# Designing a nanobody against a Streptomyces peptidase inhibitor family I36 protein

Target sequence: MAGKVHVFTGKDYNGASADLEVGTYNLGDGTGSVGNDSITSVKVEPGYQVTLYKDRDCQGNSQTFLYNVPLLPNGLNDTVSSVKVEPLPEPPADSEEVIFIQPPAIMG

Starting nanobody (VHH), numbered sequentially along the chain: EVQLVESGGGLVQAGGSLRLFCAASGFTFSSYVMAWLRQAPGKRREWVALIADTGEPRYADSVKDRFTISRDNAKNTVSLQMNSLKPEDTAIYFCARLDNGAWDLWGQGTQVTVSS

In silico complex, binder last:
């Protein structure tokens, strides 16, 4: 299956679908039969994440998923106007960059 | 305090198995995506496996079918069962938390060494 994220108009990966590569998309603009406010489920390929936005141009309330979602949460289902597909962020190279979270047990 | 503590690393022969454990404290563990990362000598840190708050696992291609991630929300632990180990699996393994698409917490790591 082409694409890194697959969006569907029905629950459980049913209905019309679109396969999205890395990038940003306004639904209804080149996303085939998957239109604005229609996404109900998504599949996310390993190593990628999808952010679903309520407004066009990746604006408004949003939620990010790294896994398949057979039914979007009620506050997001059928409200999505734009989508951003990205690889997972690069993990930090050095664990010392998280030193700001100091364990109190060191002191006593 | 918010922390992740890894354990279970060690020396193992190629073809062998090892189970890593991660104890989480100081946060609502059941609400987060948890993961194992690894860093081999001279290499960038890479993700190995992740497990959603719902329990759905994901694996990097290099470990798929050999490693199994699992979580126990009652004990605030995540574990990694590593089977059919290869020398290229030699690395420091880190337990990590992913919050809204960003790595925001990880432990000190546990060393896994696979001898040929």
């Amino acid at each position: 299956m082409a694409g890194k994220v697959h969006v569907f108009t029905g629950k459980d990966y049913n209905g019309a679908s679109a396969d999205l590569e890395v990038g940003t998309y306004n639904l209804g603009d080149g996303t085939g039969s998957v239109g604005n406010d229609s996404i109900t489920s998504v599949k996310v390929e390993p190593g990628y994440q999808v952010t679903l936005y309520k407004d066009r141009d990746c604006q408004g309330n949003s939620q990010t998923f790294l896994y398949n979602v057979p039914l979007l949460p009620n506050g997001l289902n059928d409200t999505v106007s734009s989508v951003k597909v990205e690889p997972l962020p690069e993990p930090p190279a050095d664990s010392e960059e998280v030193i700001f979270i100091q364990p109190p047990a060191i002191m006593g | 305090e918010v922390q992740l503590v890894e354990s279970g690393g060690g020396l193992v022969q190629a073809g062998g198995s090892l189970r890593l454990f991660c104890a989480a404290s100081g946060f609502t563990f059941s609400s987060y995506v948890m993961a194992w990362l690894r860093q081999a000598p001279g290499k960038r840190r890479e993700w190995v496996a992740l497990i959603a708050d719902t329990g759905e696992p994901r694996y990097a291609d290099s470990v798929k079918d050999r490693f199994t991630i699992s979580r126990d929300n009652a004990k605030n632990t995540v574990s990694l069962q590593m089977n059919s180990l290869k020398p290229e699996d030699t690395a420091i393994y880190f337990c990590a938390r992913l919050d809204n698409g960003a790595w925001d917490l990880w432990g000190q790591g546990t060393q896994v060494t696979v001898s040929s």

All structures and outcomes here come from computation, and none has been measured in the laboratory.

## Round 1

Q: What does R58S, in the binder's CDR2, do to the starting design?

A: The variant is expected to be a weaker binder. In the parent, Arg58 hydrogen-bonds to the target's Val44 backbone and Asn68, and lies against Pro46 and Tyr67. With serine, no reliable binding pose emerges. Serine is probably too short to replace an arginine that offers both a long packing surface and a tip rich in hydrogen-bond donors. The parent stays.

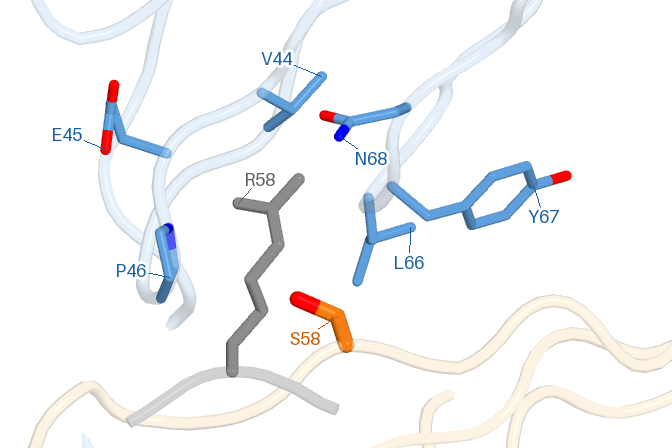
R58S near target Val44, Pro46, Tyr67 and Asn68, with the old side chain in gray, the new one in orange and target residues in blue. Only one of the repeated predictions is pictured each time, with dashes for its possible hydrogen bonds; some don't hold up in repeat predictions, and the text doesn't count them.

## Round 2

Q: How does the binder fare with D53S in CDR2 and N100G in CDR3 together?

A: A weaker binder is expected, so neither substitution is kept. The parent's Asp53 only grazes target Tyr67, while its Asn100 hydrogen-bonds to Thr64 on a target strand. Glycine has no side chain to make that bond and may also loosen CDR3. The variant cannot be placed confidently, however, and the effects of the two substitutions cannot be separated.

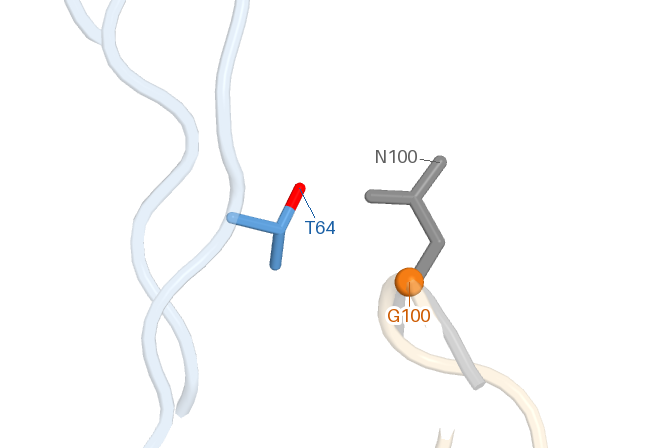
N100G beside target Thr64.

## Round 3

Q: What follows from L50F in CDR2?

A: This design is expected to bind more weakly than the parent. Binder Leu50 lightly touches the target's Leu66 and Leu88. Phenylalanine keeps the hydrophobic character, yet the model finds no dependable pose. Its broad, rigid ring may fit this spot less well than leucine does. Leu50 is retained.

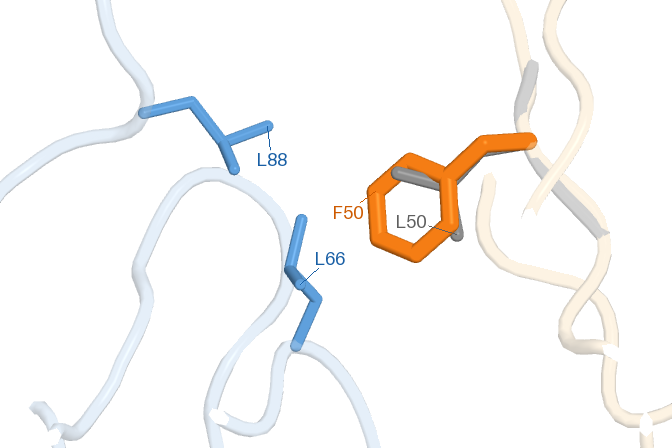
L50F near target Leu66 and Leu88, with the variant laid onto the parent's pose.

## Round 4

Q: Does L105I, in CDR3, change predicted binding?

A: Yes, the expectation is a weaker binder, and the parent stands. Binder Leu105 makes only glancing contact with target Ile101, and the isoleucine variant has no trustworthy pose. So faint a contact does not explain the result. Isoleucine branches closer to the backbone, which might disturb CDR3 itself.

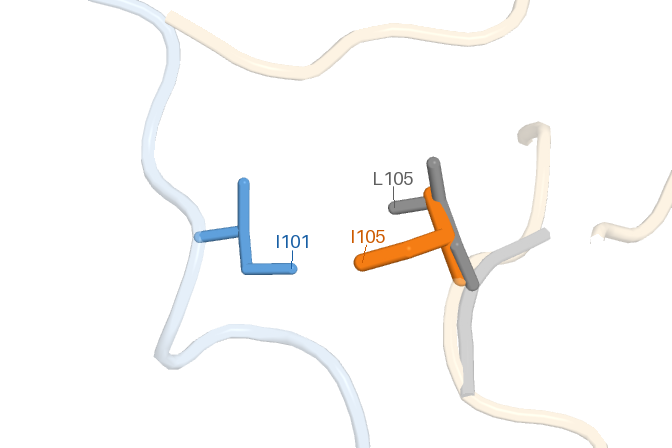
L105I near target Ile101, with the variant superimposed on the parent's pose.

## Round 5

Q: What happens with A52Y in CDR2?

A: The tyrosine variant is expected to be a weaker binder and is set aside. The parent's Ala52 rests against Tyr67 in a target loop, whereas the variant's placement is uncertain. Where a methyl group already reaches the target, there may be no room for an aromatic ring.

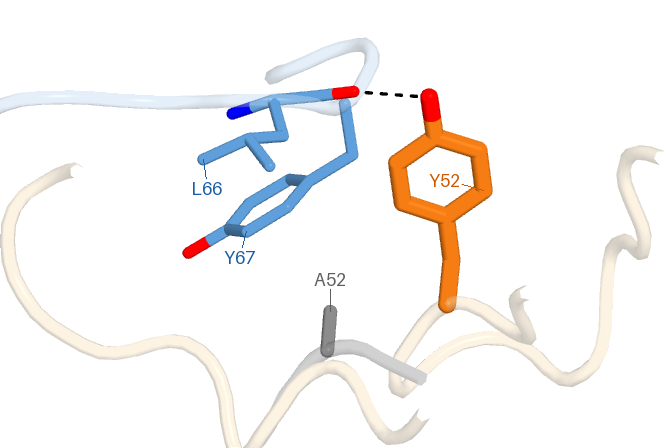
A52Y beside target Leu66 and Tyr67.

## Round 6

Q: How does L50Q, in CDR2, compare with the parent?

A: It too is expected to be a weaker binder. Glutamine puts a polar amide where Leu50 brushes target Leu66 and Leu88, and no convincing pose results. These leucine side chains offer an amide no hydrogen-bond partner. Taken with L50F, this suggests that both shape and nonpolar character matter here, and Leu50 stays.

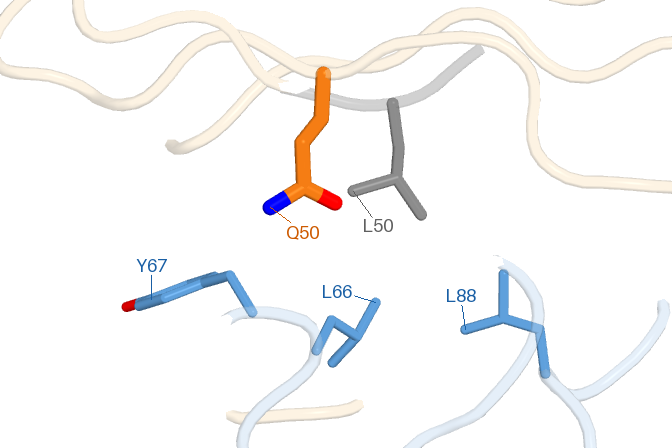
L50Q near target Leu66, Tyr67 and Leu88.

## Round 7

Q: What comes of pairing A52S in CDR2 with L98Y in CDR3?

A: The pair is expected to give a stronger binder, which becomes the parent. Ser52 stays against target Tyr67, as alanine did, and adds a hydrogen bond to it involving backbone atoms. Tyr98 keeps leucine's contact with target Leu66, extends to Pro89 and hydrogen-bonds to Gln49 on a strand. Tyrosine plausibly suits a site with nonpolar surface for its ring and a polar partner for its hydroxyl.

The pose also shifts. Binder Val33 meets target Leu66, and binder Trp106 gains contact with target Pro91 as binder Leu37 loses it. This round alone cannot divide the credit between the substitutions.

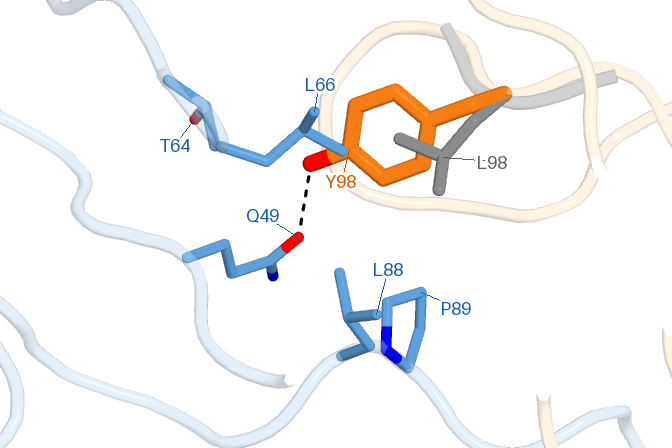
L98Y among target Gln49, Thr64, Leu66, Leu88 and Pro89, with the old binder laid onto the new pose.

## Round 8

Q: What is the effect of R58H, in CDR2, on the new parent?

A: A much weaker binder is expected. In this parent, Arg58 hydrogen-bonds to target Asn68 and the backbones of Val44 and Leu66, while lying along Pro46 and Tyr67. Histidine yields no reliable pose. Although it can form hydrogen bonds, it is shorter and mostly uncharged, and like serine it probably cannot span these partners. Arg58 is kept.

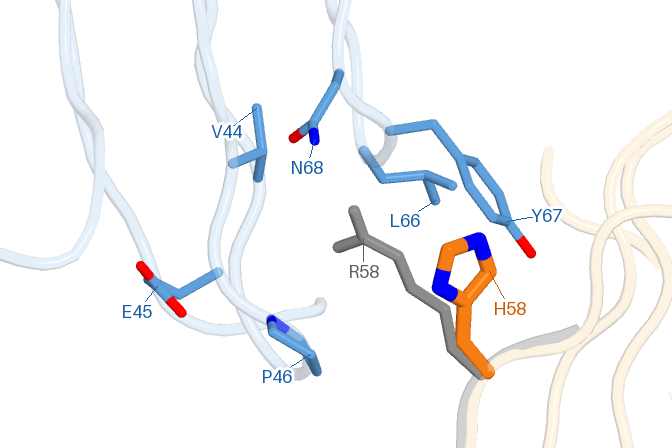
R58H near target Val44, Pro46, Leu66, Tyr67 and Asn68, with the variant laid onto the parent's pose.

## Round 9

Q: Where does Y59R, in CDR2, leave the design?

A: It is expected to bind about as well as the parent, which is retained. Neither Tyr59 nor Arg59 makes a lasting contact with the target. That probably explains why so different a side chain matters so little, even next door to the binder's Arg58.

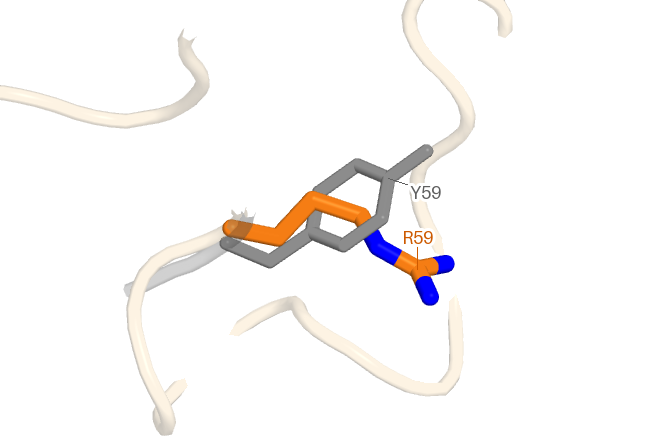
Y59R, with no target residue close enough to be drawn.

## Round 10

Q: How does the design respond to D53P in CDR2?

A: It is expected to be a stronger binder, and Pro53 is carried forward. The parent's Asp53 has no persistent target contact, but proline settles against target Tyr67. Proline rings often stack well on aromatic rings, and proline may also stiffen CDR2. The pose adjusts, so that binder Leu50 gains contact with target Leu66, while binder Val33 loses its contact there and Arg58 gives up its bond to the Leu66 backbone.

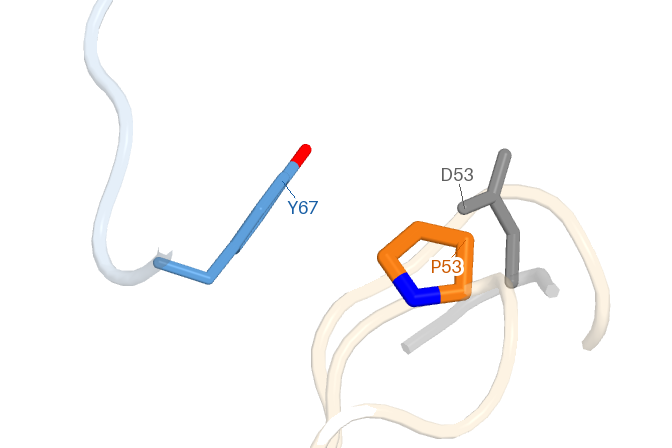
D53P beside target Tyr67.

## Round 11

Q: What does Y98F do in CDR3?

A: The result is expected to be a weaker binder. In a shifted pose, Phe98 still lies against target Leu66 and Pro89, but it lacks the hydroxyl that bonds to Gln49. Since that group is the only chemical difference, the hydrogen bond probably contributes something the ring alone cannot. The parent keeps Tyr98.

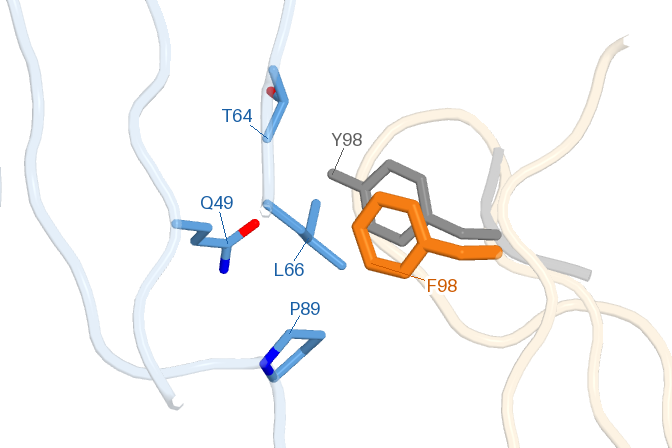
Y98F among target Gln49, Thr64, Leu66 and Pro89.

## Round 12

Q: What is the outcome of combining R58I in CDR2 with W103V in CDR3?

A: This combination is expected to be a far weaker binder and is dropped. The parent's Arg58 bonds to target Asn68 and the Val44 backbone and touches Pro46. Its Trp103 lies on target Pro89 and bonds to that residue's backbone. Isoleucine and valine side chains cannot donate hydrogen bonds, and the variant has no credible pose. Either substitution, or both, could be responsible.

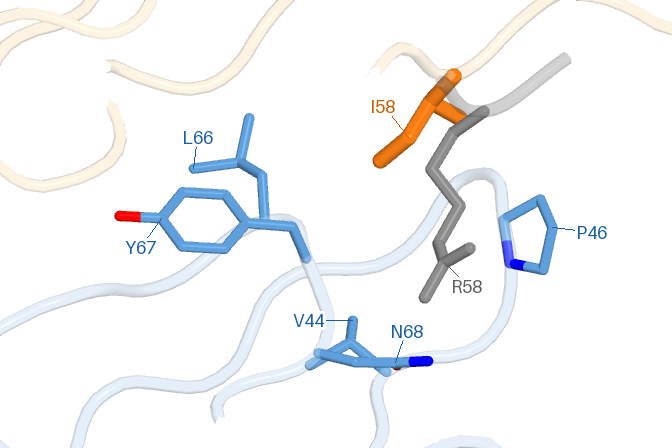
R58I near target Val44, Pro46, Leu66, Tyr67 and Asn68.

## Round 13

Q: What does W103I, in CDR3, do by itself?

A: A far weaker binder is again expected, so Trp103 stays. Ile103 holds no steady target contact, losing both the packing and the backbone hydrogen bond at Pro89. As the pose moves, binder Trp47 parts from target Gly47, and binder Leu50 from target Leu66 and Leu88. These distant losses suggest that the tryptophan helps position the whole nanobody.

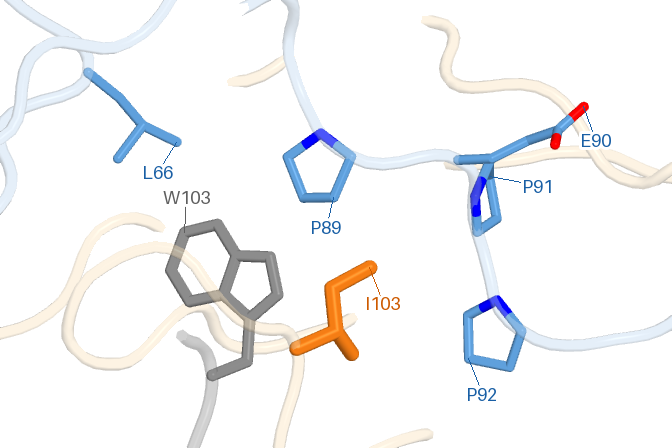
W103I near target Leu66, Pro89, Glu90, Pro91 and Pro92.

## Round 14

Q: How does G101L, in CDR3, affect the design?

A: With leucine, the design is expected to be a stronger binder, and it becomes the parent. Binder Gly101 only skims target Pro89, whereas Leu101 rests against Thr64 on a target strand. The pose shifts, and binder Trp103 gains contact with target Pro91. Leucine probably helps by covering surface that glycine leaves open, as threonine's methyl group can accommodate a nonpolar neighbor.

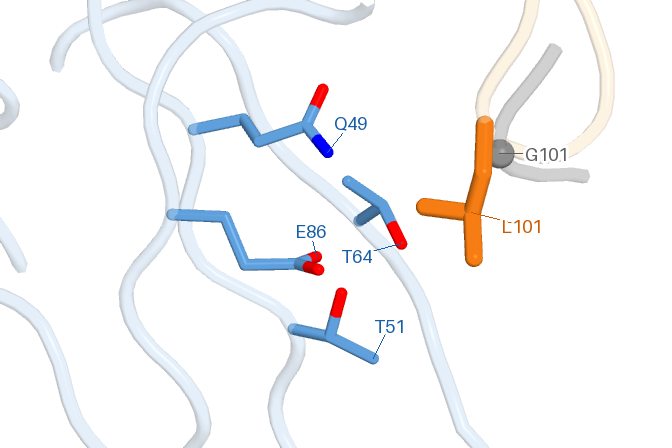
G101L near target Gln49, Thr51, Thr64 and Glu86.

## Round 15

Q: What happens when this parent receives W103L in CDR3?

A: It is expected to become a much weaker binder. Trp103 now spreads across target Leu88, Pro89 and Pro91 and still bonds to the Pro89 backbone. The leucine variant cannot be docked with confidence. As with isoleucine, hydrophobicity alone seems insufficient without tryptophan's flat face and ring NH. The parent is unchanged.

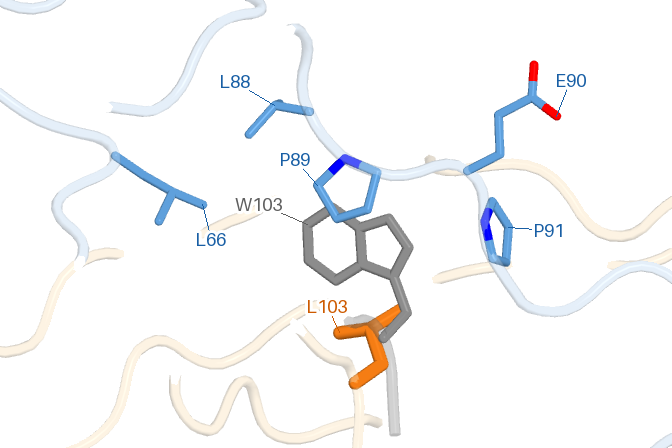
W103L near target Leu66, Leu88, Pro89, Glu90 and Pro91.

## Round 16

Q: What do Y98W and L101W do together in CDR3?

A: They are expected to make a much weaker binder, and neither is adopted. In the parent, Tyr98 bonds to target Gln49 and contacts Leu66 and Pro89, while Leu101 covers target Thr64. The variant has no dependable pose. Two bulky rings so close together may crowd the site, and Tyr98's hydroxyl is lost, but neither substitution is tested alone.

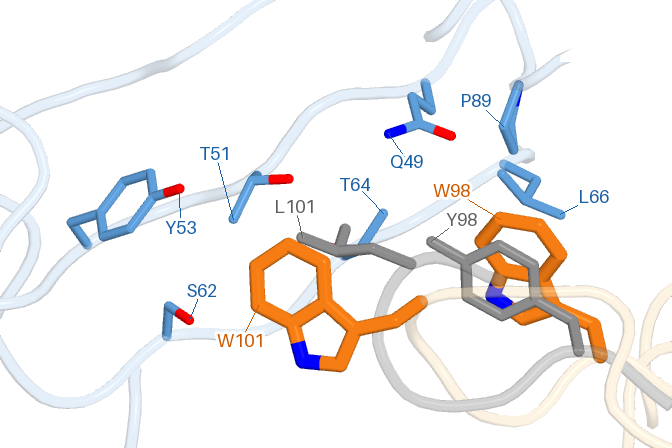
Y98W and L101W near target Gln49, Thr51, Thr64, Leu66 and Pro89.

## The resulting design

The best design comes from round 14 and carries A52S, D53P, L98Y and G101L. It is expected to be a far stronger binder than the start, with moderate confidence in the modelled interface.

Final sequence: EVQLVESGGGLVQAGGSLRLFCAASGFTFSSYVMAWLRQAPGKRREWVALISPTGEPRYADSVKDRFTISRDNAKNTVSLQMNSLKPEDTAIYFCARYDNLAWDLWGQGTQVTVSS

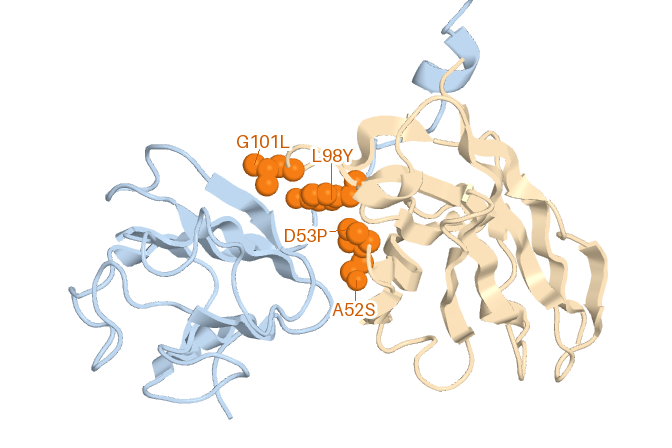
The whole final complex, with the target in pale blue, the binder in pale orange and side chains that differ from the start as orange spheres.

## What this target wants from a binder

The predictions favor two anchors on the binder. Arg58 supplies a long, hydrogen-bonding side chain that reaches the target's Val44 backbone and Asn68. Trp103 supplies a broad ring for target Leu88, Pro89 and Pro91, with a bond to the Pro89 backbone.

Around these, they favor binder Tyr98, with its hydroxyl at target Gln49, Leu101 against target Thr64, and Leu50 against target Leu66 and Leu88. Target Tyr67 suits compact neighbors, namely binder Pro53 and Ser52, though the serine is never tested alone. The binder's framework also takes part, with Trp47 on target Pro46, Gly47 and Leu88, and Leu37, Arg45 and Trp106 around target Pro91.

On the binder, the predictions argue against shorter side chains at 58, aliphatic ones at 103, phenylalanine or glutamine at 50, tyrosine at 52, isoleucine at 105, removing the hydroxyl at 98, and placing tryptophans at both 98 and 101.